The target is NADH dehydrogenase [ubiquinone] 1 alpha subcomplex subunit 2 from Obtectomera.

Target sequence: MSVRLGGALKELRIHLCQTSKQSAGVREFIQKNYVNIKKENPNFPILIRECSGIQPRVWARYDKGVESSTPLTNLGANDVLSAIKQLIK

Starting nanobody, numbered sequentially rather than by an antibody scheme: QVQLVESGGGLVQAGGSLKVSCAASGRTISNYAMAWFRQAPGKEREFVSGINYRGTTDYADSVKGRFTISRDNTKNTVSLQMDSLKPEDTAVYYCAARRRFFIPEIFEDEVDYWGQGTQVTVSS

Predicted structure:
């Protein structure tokens, strides 16, 4: 699956819990897709942080410092992908 | 703040073995993904091996089967055992730490702390 990053989108940040069920879909998404996305977008910053006990969330930073975010709590891996694609648009 | 100091580099004949080690200070590495990168003269620095906080490992294709990464959280060290060394393994080897992440492959832009490097030279 190809994910193109860039343009007005300047940065993605993803926070997740390393063990919780609430982050299981985010972990599955990352396990399946992260290395390929990094290889396809080698100059695009994707910042992933594992934090105990947090609810998972993705942030997008755009031109002029504008930011948006979406919770990823309890989403399955495909829904995580869909949520990220919405921020890319 | 983490400081990383590599040791164990040197000159070795092709086919030989060498172990490089990385001592961390400032914080325990138990919550870090650790990696080795290397840079040969005139080349870009490249990923060699990584090990996440759970002990899951990854290796560059060029070193699979020959190199073994390990960590010792009680000694706050990470090591790279290098067997069957080849002249193309000649490089400065860098220890790297990335804030906790379960994927053992680490990209350069993710590294939070770098060591100063240790030279490994493999003569033919």
């Amino acid at each position: 699956m190809s994910v193109r990053l860039g343009g007005a989108l300047k940065e993605l940040r993803i926070h997740l819990c390393q063990t919780s069920k609430q982050s299981a879909g985010v972990r599955e998404f990352i396990q399946k897709n992260y290395v390929n996305i990094k290889k396809e977008n080698p100059n695009f910053p994707i910042l992933i942080r594992e934090c105990s006990g947090i609810q998972p969330r993705v942030w997008a930073r755009y031109d002029k410092g504008v930011e948006s975010s979406t919770p990823l709590t309890n989403l399955g891996a495909n829904d995580v992908l869909s949520a990220i694609k919405q921020l890319i648009k | 703040q983490v400081q990383l100091v590599e040791s164990g580099g040197g000159l070795v004949q092709a086919g030989g073995s060498l172990k490089v080690s990385c001592a961390a200070s400032g914080r325990t590495i138990s919550n870090y993904a650790m990696a080795w990168f290397r840079q040969a003269p005139g080349k870009e620095r490249e990923f060699v091996s990584g090990i996440n906080y759970r002990g899951t490992t990854d290796y560059a294709d060029s070193v699979k089967g020959r190199f073994t990464i390990s960590r010792d959280n009680t000694k706050n060290t990470v090591s790279l055992q290098m067997d069957s060394l080849k002249p193309e393994d000649t490089a400065v080897y860098y220890c790297a730490a990335r804030r906790r992440f379960f994927i053992p492959e680490i990209f350069e832009d993710e590294v939070d702390y770098w060591g100063q490097g240790t030279q490994v030279t493999v003569s033919s």

All structures and binding effects described here are predicted by computation; none comes from an experiment.

## Trial 1: Position 105

What happens when the binder changes from E to R at position 105, in CDR3?

The mutation is predicted to improve binding, and it enters the parent sequence, the best design so far. E105 only grazes the target's V35 and K39, whereas R105 rests against V35. The long hydrocarbon stem of arginine may cover that valine well enough to offset placing a positive charge near K39.

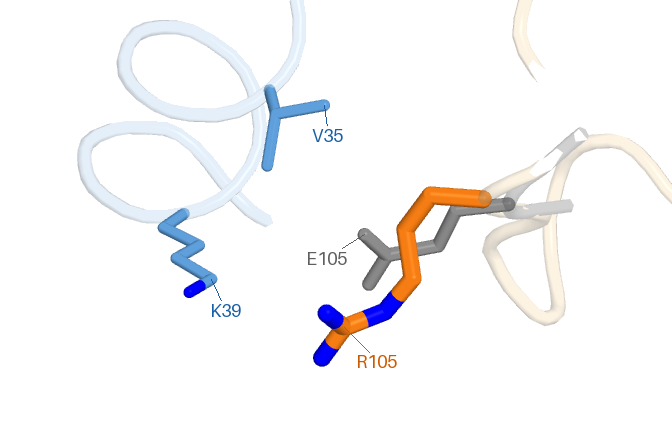
E to R at binder position 105 near target V35 and K39, with the old side chain gray, the new one orange and target residues blue. Here and below, any dashes link polar atoms that lie close in one sampled model; only those that persist from model to model count as bonds in the text.

## Trial 2: Histidine at 102

How does F to H at CDR3 position 102 fare?

This variant is predicted to bind far more weakly and is dropped. F102 lies against the target's R27, I30 and Q31. Histidine adds hydrogen bonds to target E50 and the R27 backbone but loses Q31, and binder Y53 stops nestling against E50. Polar bonds seem a poor substitute for nonpolar contact here.

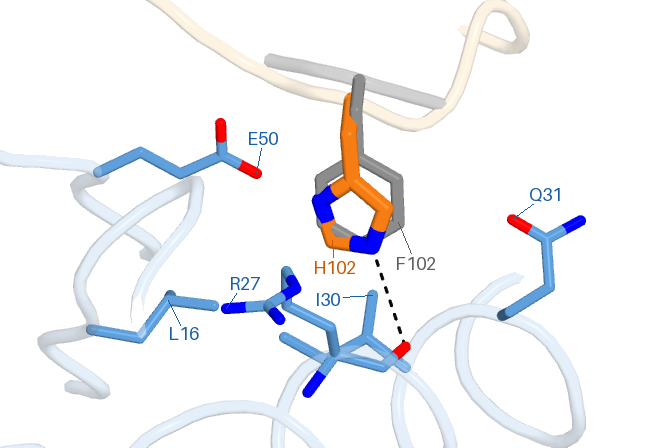
F to H at position 102, with target R27, I30, Q31 and E50.

## Trial 3: Isoleucine at 102

What about F to I at position 102?

It is predicted to impair binding severely, so F102 stays. Isoleucine is nonpolar but smaller and branched, and may not replace the ring's contacts with target R27, I30 and Q31 in this loop. The variant cannot be placed reliably on the target, so that remains a guess.

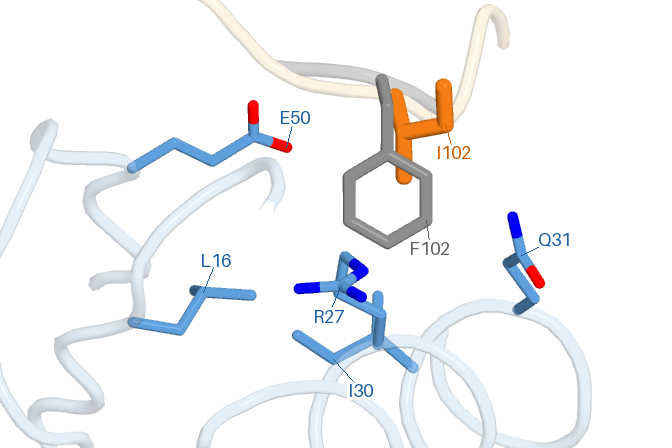
F to I at position 102, with target R27, I30, Q31 and E50.

## Trial 4: Position 103

What does I to A at position 103 do?

The mutation is predicted to be very harmful and is not kept. Binder I103 leans on I30 and Q31 in a target helix, and alanine leaves only a methyl group in its place. Lost surface contact is a plausible cause, though the modelled complex is too uncertain to show it.

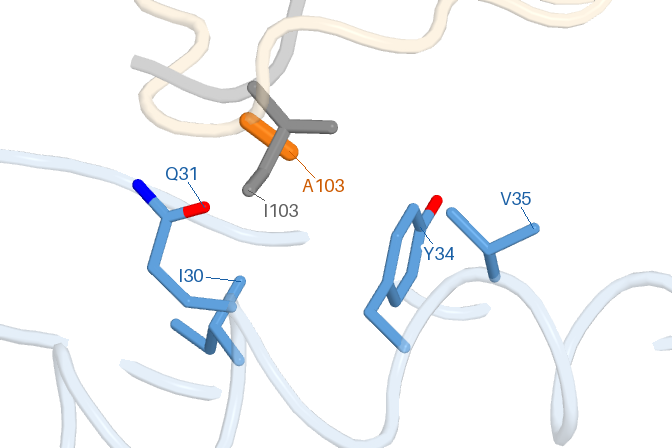
I to A at position 103, with target I30, Q31, Y34 and V35.

## Trial 5: Positions 100, 102 and 110

What follows from R to L at position 100, F to I at position 102 and E to D at position 110?

The combination is predicted to bind much more weakly and is discarded. In the parent sequence, R100 just brushes target Q18 and E50, F102 covers R27, I30 and Q31, and E110 hydrogen-bonds to Y34. No dependable binding arrangement emerges for the variant, as with I102 alone.

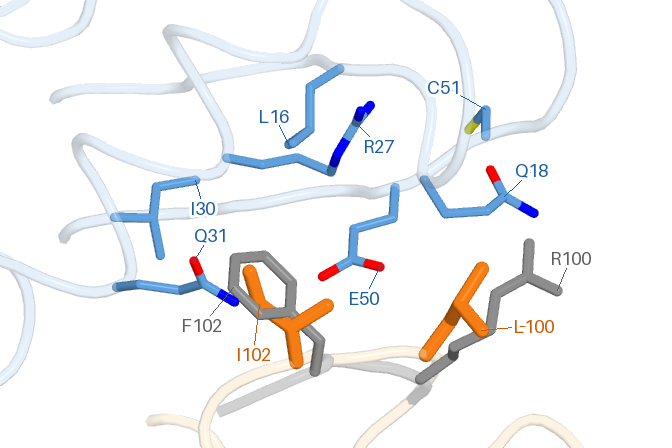
F to I at position 102 and R to L at position 100, with target Q18, R27, I30, Q31 and E50.

## Trial 6: Positions 31, 57 and 105

How does the binder respond to N to D at position 31, T to I at position 57 and R to E at position 105?

Together they are predicted to impair binding, and none is retained. Binder positions 31 (CDR1) and 57 (CDR2) make no lasting target contact before or after. E105 still touches target V35, but binder Y53 loses target E50 and binder F107 loses K39. The result agrees with trial 1's preference for arginine, though the other mutations may contribute.

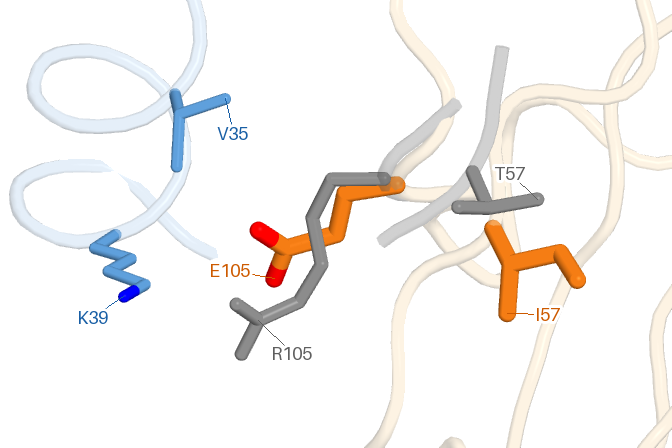
R to E at position 105 and T to I at position 57, with target V35 and K39.

## Trial 7: Positions 101, 107 and 109

What comes of F to L at position 101, F to L at position 107 and D to E at position 109?

The predicted effect is very harmful, so the parent sequence stands. Binder F101 meets target I30, Y34 and I48, binder F107 spans Y34, V35, K38 and K39, and binder D109 forms a salt bridge with K38. Leucines offer less flat surface and glutamate reaches farther, but with no trustworthy model of the variant, the cause is unresolved.

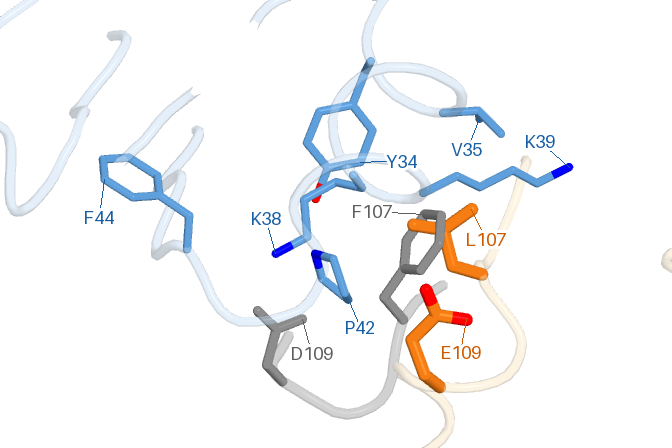
F to L at position 107 and D to E at position 109, with target Y34, V35, K38 and K39.

## Trial 8: Positions 100, 102 and 103

What if R to L at position 100, F to I at position 102 and I to A at position 103 come together?

This design is predicted to bind more tightly and becomes the parent sequence. Binder L100 settles against target Q18 and E50, which arginine hardly reached. I102 keeps the phenylalanine's contacts, including its backbone hydrogen bond to E50, and also presses against that residue. A103 touches Y34 instead of I30 and Q31, while binder P104 gains Q31 and V35.

Since I102 and A103 each fare badly alone, the mutations appear to depend on one another, perhaps letting the loop sit differently on the helix.

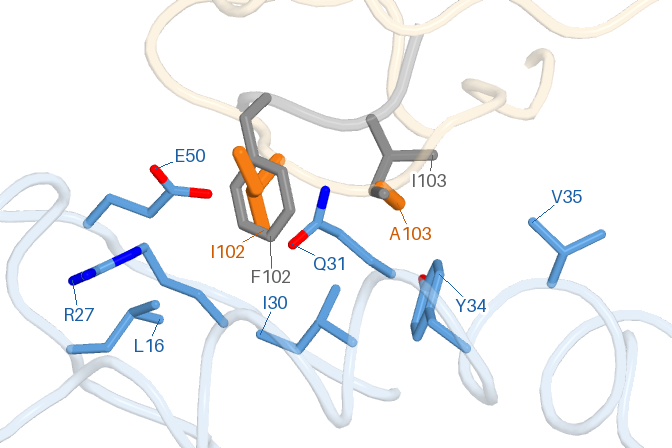
F to I at position 102 and I to A at position 103, with target R27, I30, Q31, Y34 and E50.

## Trial 9: Position 104

What is the effect of P to A at position 104?

Alanine is predicted to impair binding greatly, and proline stays. The proline's contacts with target Q31 and V35 vanish, while binder I102 loses R27 and binder A103 loses Y34. Proline restricts the backbone, so it probably holds its neighbors in place as well as touching the target itself.

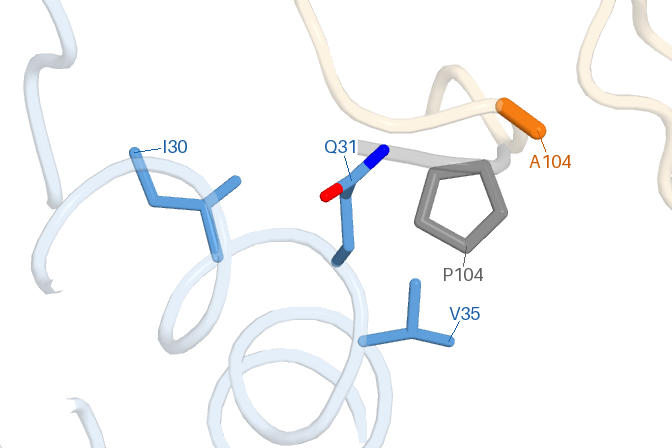
P to A at position 104, with target I30, Q31 and V35.

## Trial 10: Positions 101, 103 and 110

How do F to R at position 101, A to E at position 103 and E to Y at position 110 fare?

The set is predicted to be highly harmful and is left behind. All three original binder residues touch the target's Y34, and F101 also meets I48. Charges at 101 and 103 may suit this largely nonpolar patch poorly, but the variant's placement is too uncertain to single out a mutation.

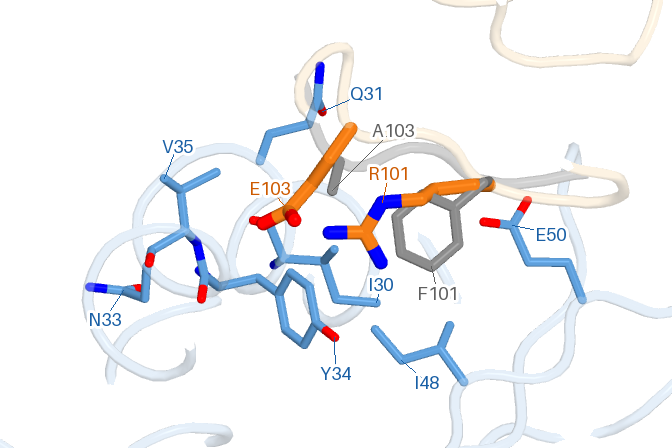
F to R at position 101 and A to E at position 103, laid onto the earlier design's pose, with target I30, Y34 and I48.

## Trial 11: Phenylalanine at 102

What does I to F at position 102 do in the current loop?

Much weaker binding is predicted, so I102 remains. The ring reaches target L16 and Q18, but the backbone hydrogen bond to E50 disappears and the binder shifts. Binder R99 gains a salt bridge to E50, while Y53 and R54 lose their hydrogen bonds to the target. The preferred side chain at 102 seems to depend on its neighbors.

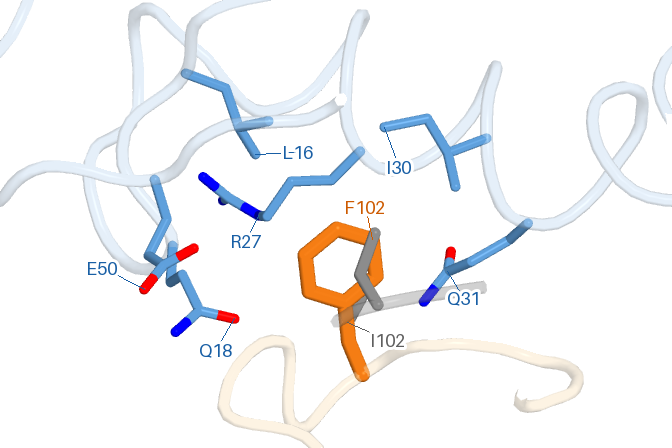
I to F at position 102, with target L16, Q18, R27, I30 and E50.

## Trial 12: Position 110

What happens with E to D at position 110 alone?

The mutation is predicted to be helpful and joins the parent sequence. Aspartate keeps the hydrogen bond to target Y34 but no longer lies against that residue, and binder I102 loses R27. These contacts do not explain the gain, although a shorter side chain may give up less freedom in forming the bond.

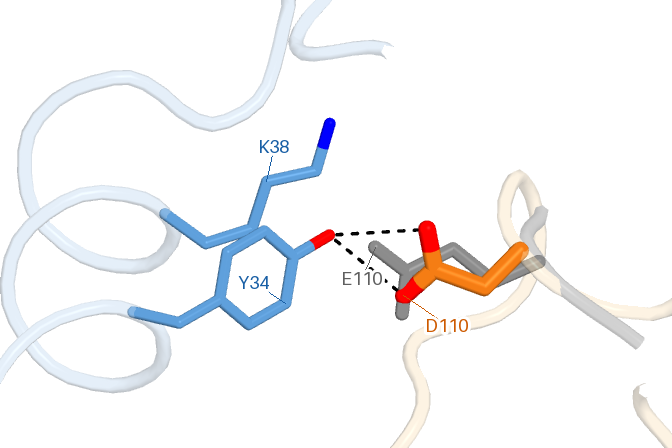
E to D at position 110, with target Y34 and K38.

## Trial 13: Positions 54, 100 and 105

What results from R to H at position 54, L to Q at position 100 and R to E at position 105?

The variant is predicted to bind far more weakly and is set aside. In CDR2, H54 lacks the arginine's hydrogen bond to the backbone of target Q18. Binder Q100 keeps E50 but also loses Q18, while E105 still touches V35. A looser grip on the Q18 loop may matter, though the mutations cannot be separated here.

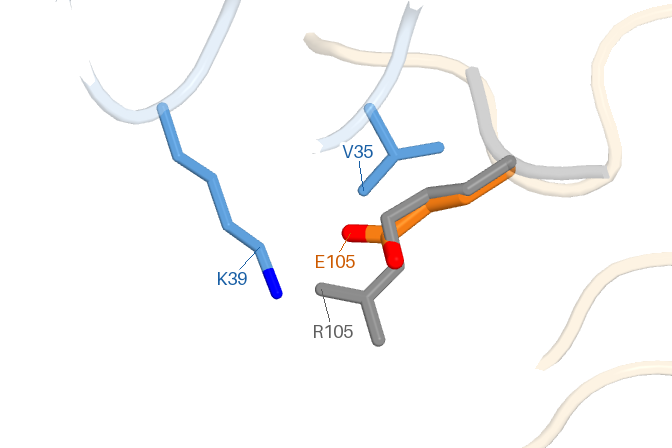
R to E at position 105, with target V35 and K39.

## Trial 14: Tryptophan at 105

How does R to W at position 105 turn out?

It is predicted to impair binding sharply and is not adopted. Tryptophan removes the like-charge pairing with target K39 and touches both V35 and K39, yet binder P104 loses Q31 and V35. The bulky ring may push the proline off the helix.

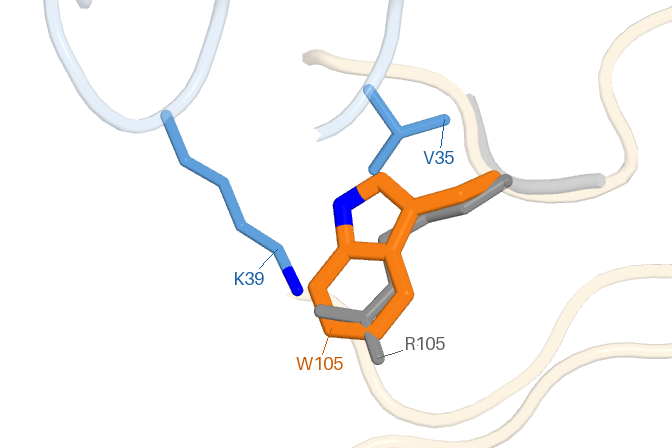
R to W at position 105, with target V35 and K39.

## Trial 15: Phenylalanine at 105

And R to F at position 105?

Phenylalanine is predicted to be very harmful too, so R105 stays. No reliable complex is available to inspect, but both aromatic results suggest that the space beside target V35 suits a slender, flexible side chain better than a ring.

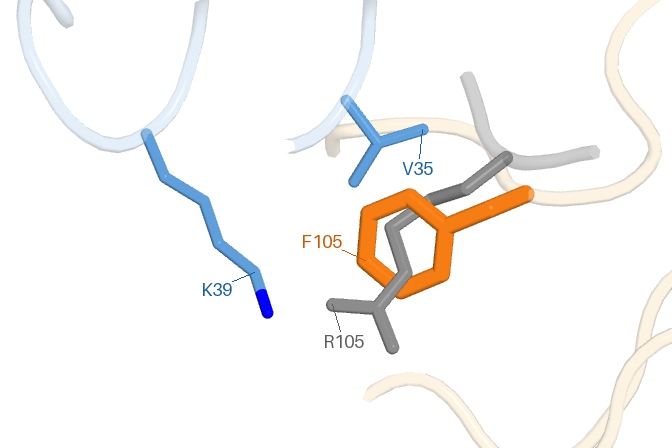
R to F at position 105, with target V35 and K39.

## Trial 16: Positions 100, 102 and 103

What about L to R at position 100, I to F at position 102 and A to F at position 103?

These are predicted to impair binding heavily, and none carries forward. They enlarge three binder residues that fit against target Q18, I30, Q31, Y34 and E50. Crowding is possible, but the variant has no well-defined position on the target to confirm it.

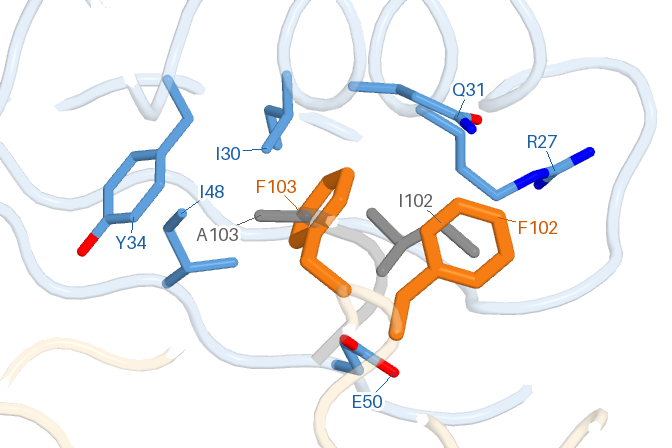
I to F at position 102 and A to F at position 103, with target R27, I30, Q31, Y34 and E50.

## Trial 17: Positions 31, 100 and 110

What follows from N to D at position 31, L to R at position 100 and D to E at position 110?

Far weaker binding is predicted, leaving the parent sequence unchanged. Binder D31 makes no stable contact, R100 keeps target E50 but loses Q18, and E110 lies against Y34 again. Trial 12 already favors aspartate at 110; the share of the other mutations is unknown.

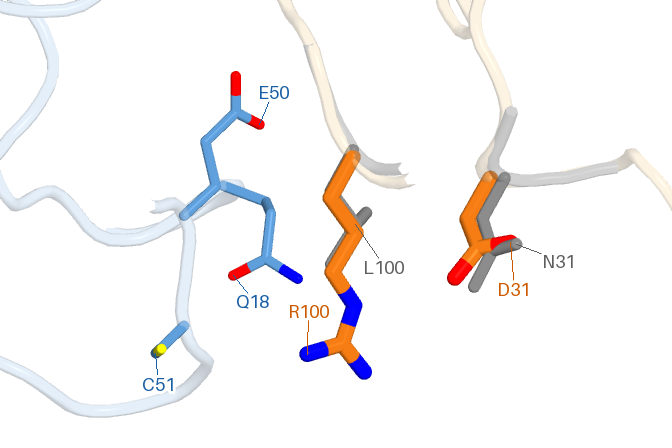
L to R at position 100 and N to D at position 31, with target Q18, E50 and C51.

## Trial 18: Position 53

What does Y to W at position 53, in CDR2, do?

The mutation is predicted to be strongly harmful and is dropped. Tyrosine both hydrogen-bonds to target E50 and rests against it. Tryptophan keeps a hydrogen bond but leans on Q18 instead, suggesting that the larger ring fits less well beside E50.

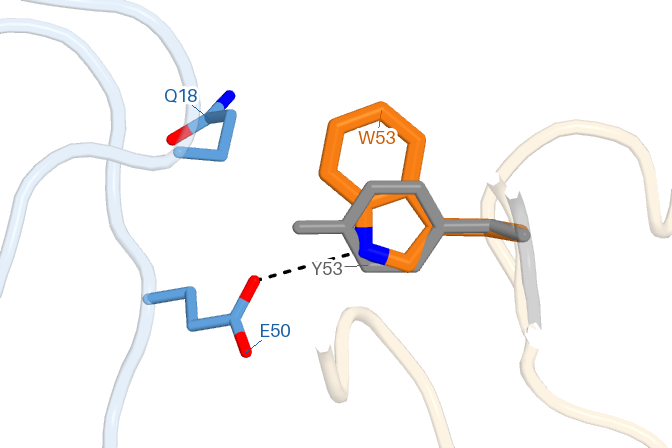
Y to W at position 53, with target Q18 and E50.

## What the target wants

The best design comes from trial 12. It carries L100, I102, A103, R105 and D110, and is predicted to bind far more tightly than the starting nanobody, with a confidently modelled interface.

Final sequence: QVQLVESGGGLVQAGGSLKVSCAASGRTISNYAMAWFRQAPGKEREFVSGINYRGTTDYADSVKGRFTISRDNTKNTVSLQMDSLKPEDTAVYYCAARRLFIAPRIFEDDVDYWGQGTQVTVSS

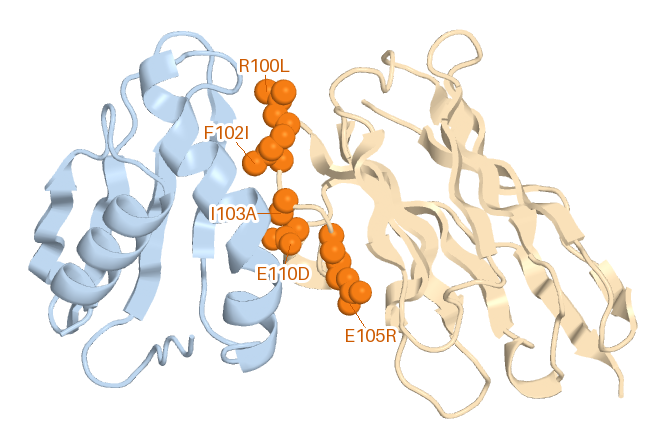
The final complex, with the target pale blue, the binder pale orange and the side chains that differ from the start as orange spheres.

The predictions favor a compact, nonpolar CDR3 stretch along the target's helix and neighboring strand. Binder L100, I102 and A103 work as a set, meeting target Q18, I30, Q31, Y34 and E50, with a rigid P104 against Q31 and V35. Binder F101 covers Y34 and I48, and F107 spans Y34, V35, K38 and K39, though neither is varied alone.

Around this core, the favored design has tyrosine at 53 bonding to target E50, arginine at 105 against V35 and a short acid at 110 bonding to Y34. Binder R54 and R98 hydrogen-bond to the target backbone at Q18 and I48, and D109 pairs with K38.

The predictions argue against aromatic rings at binder position 105, tryptophan at 53, alanine at 104, and changing 102 without regard to its neighbors.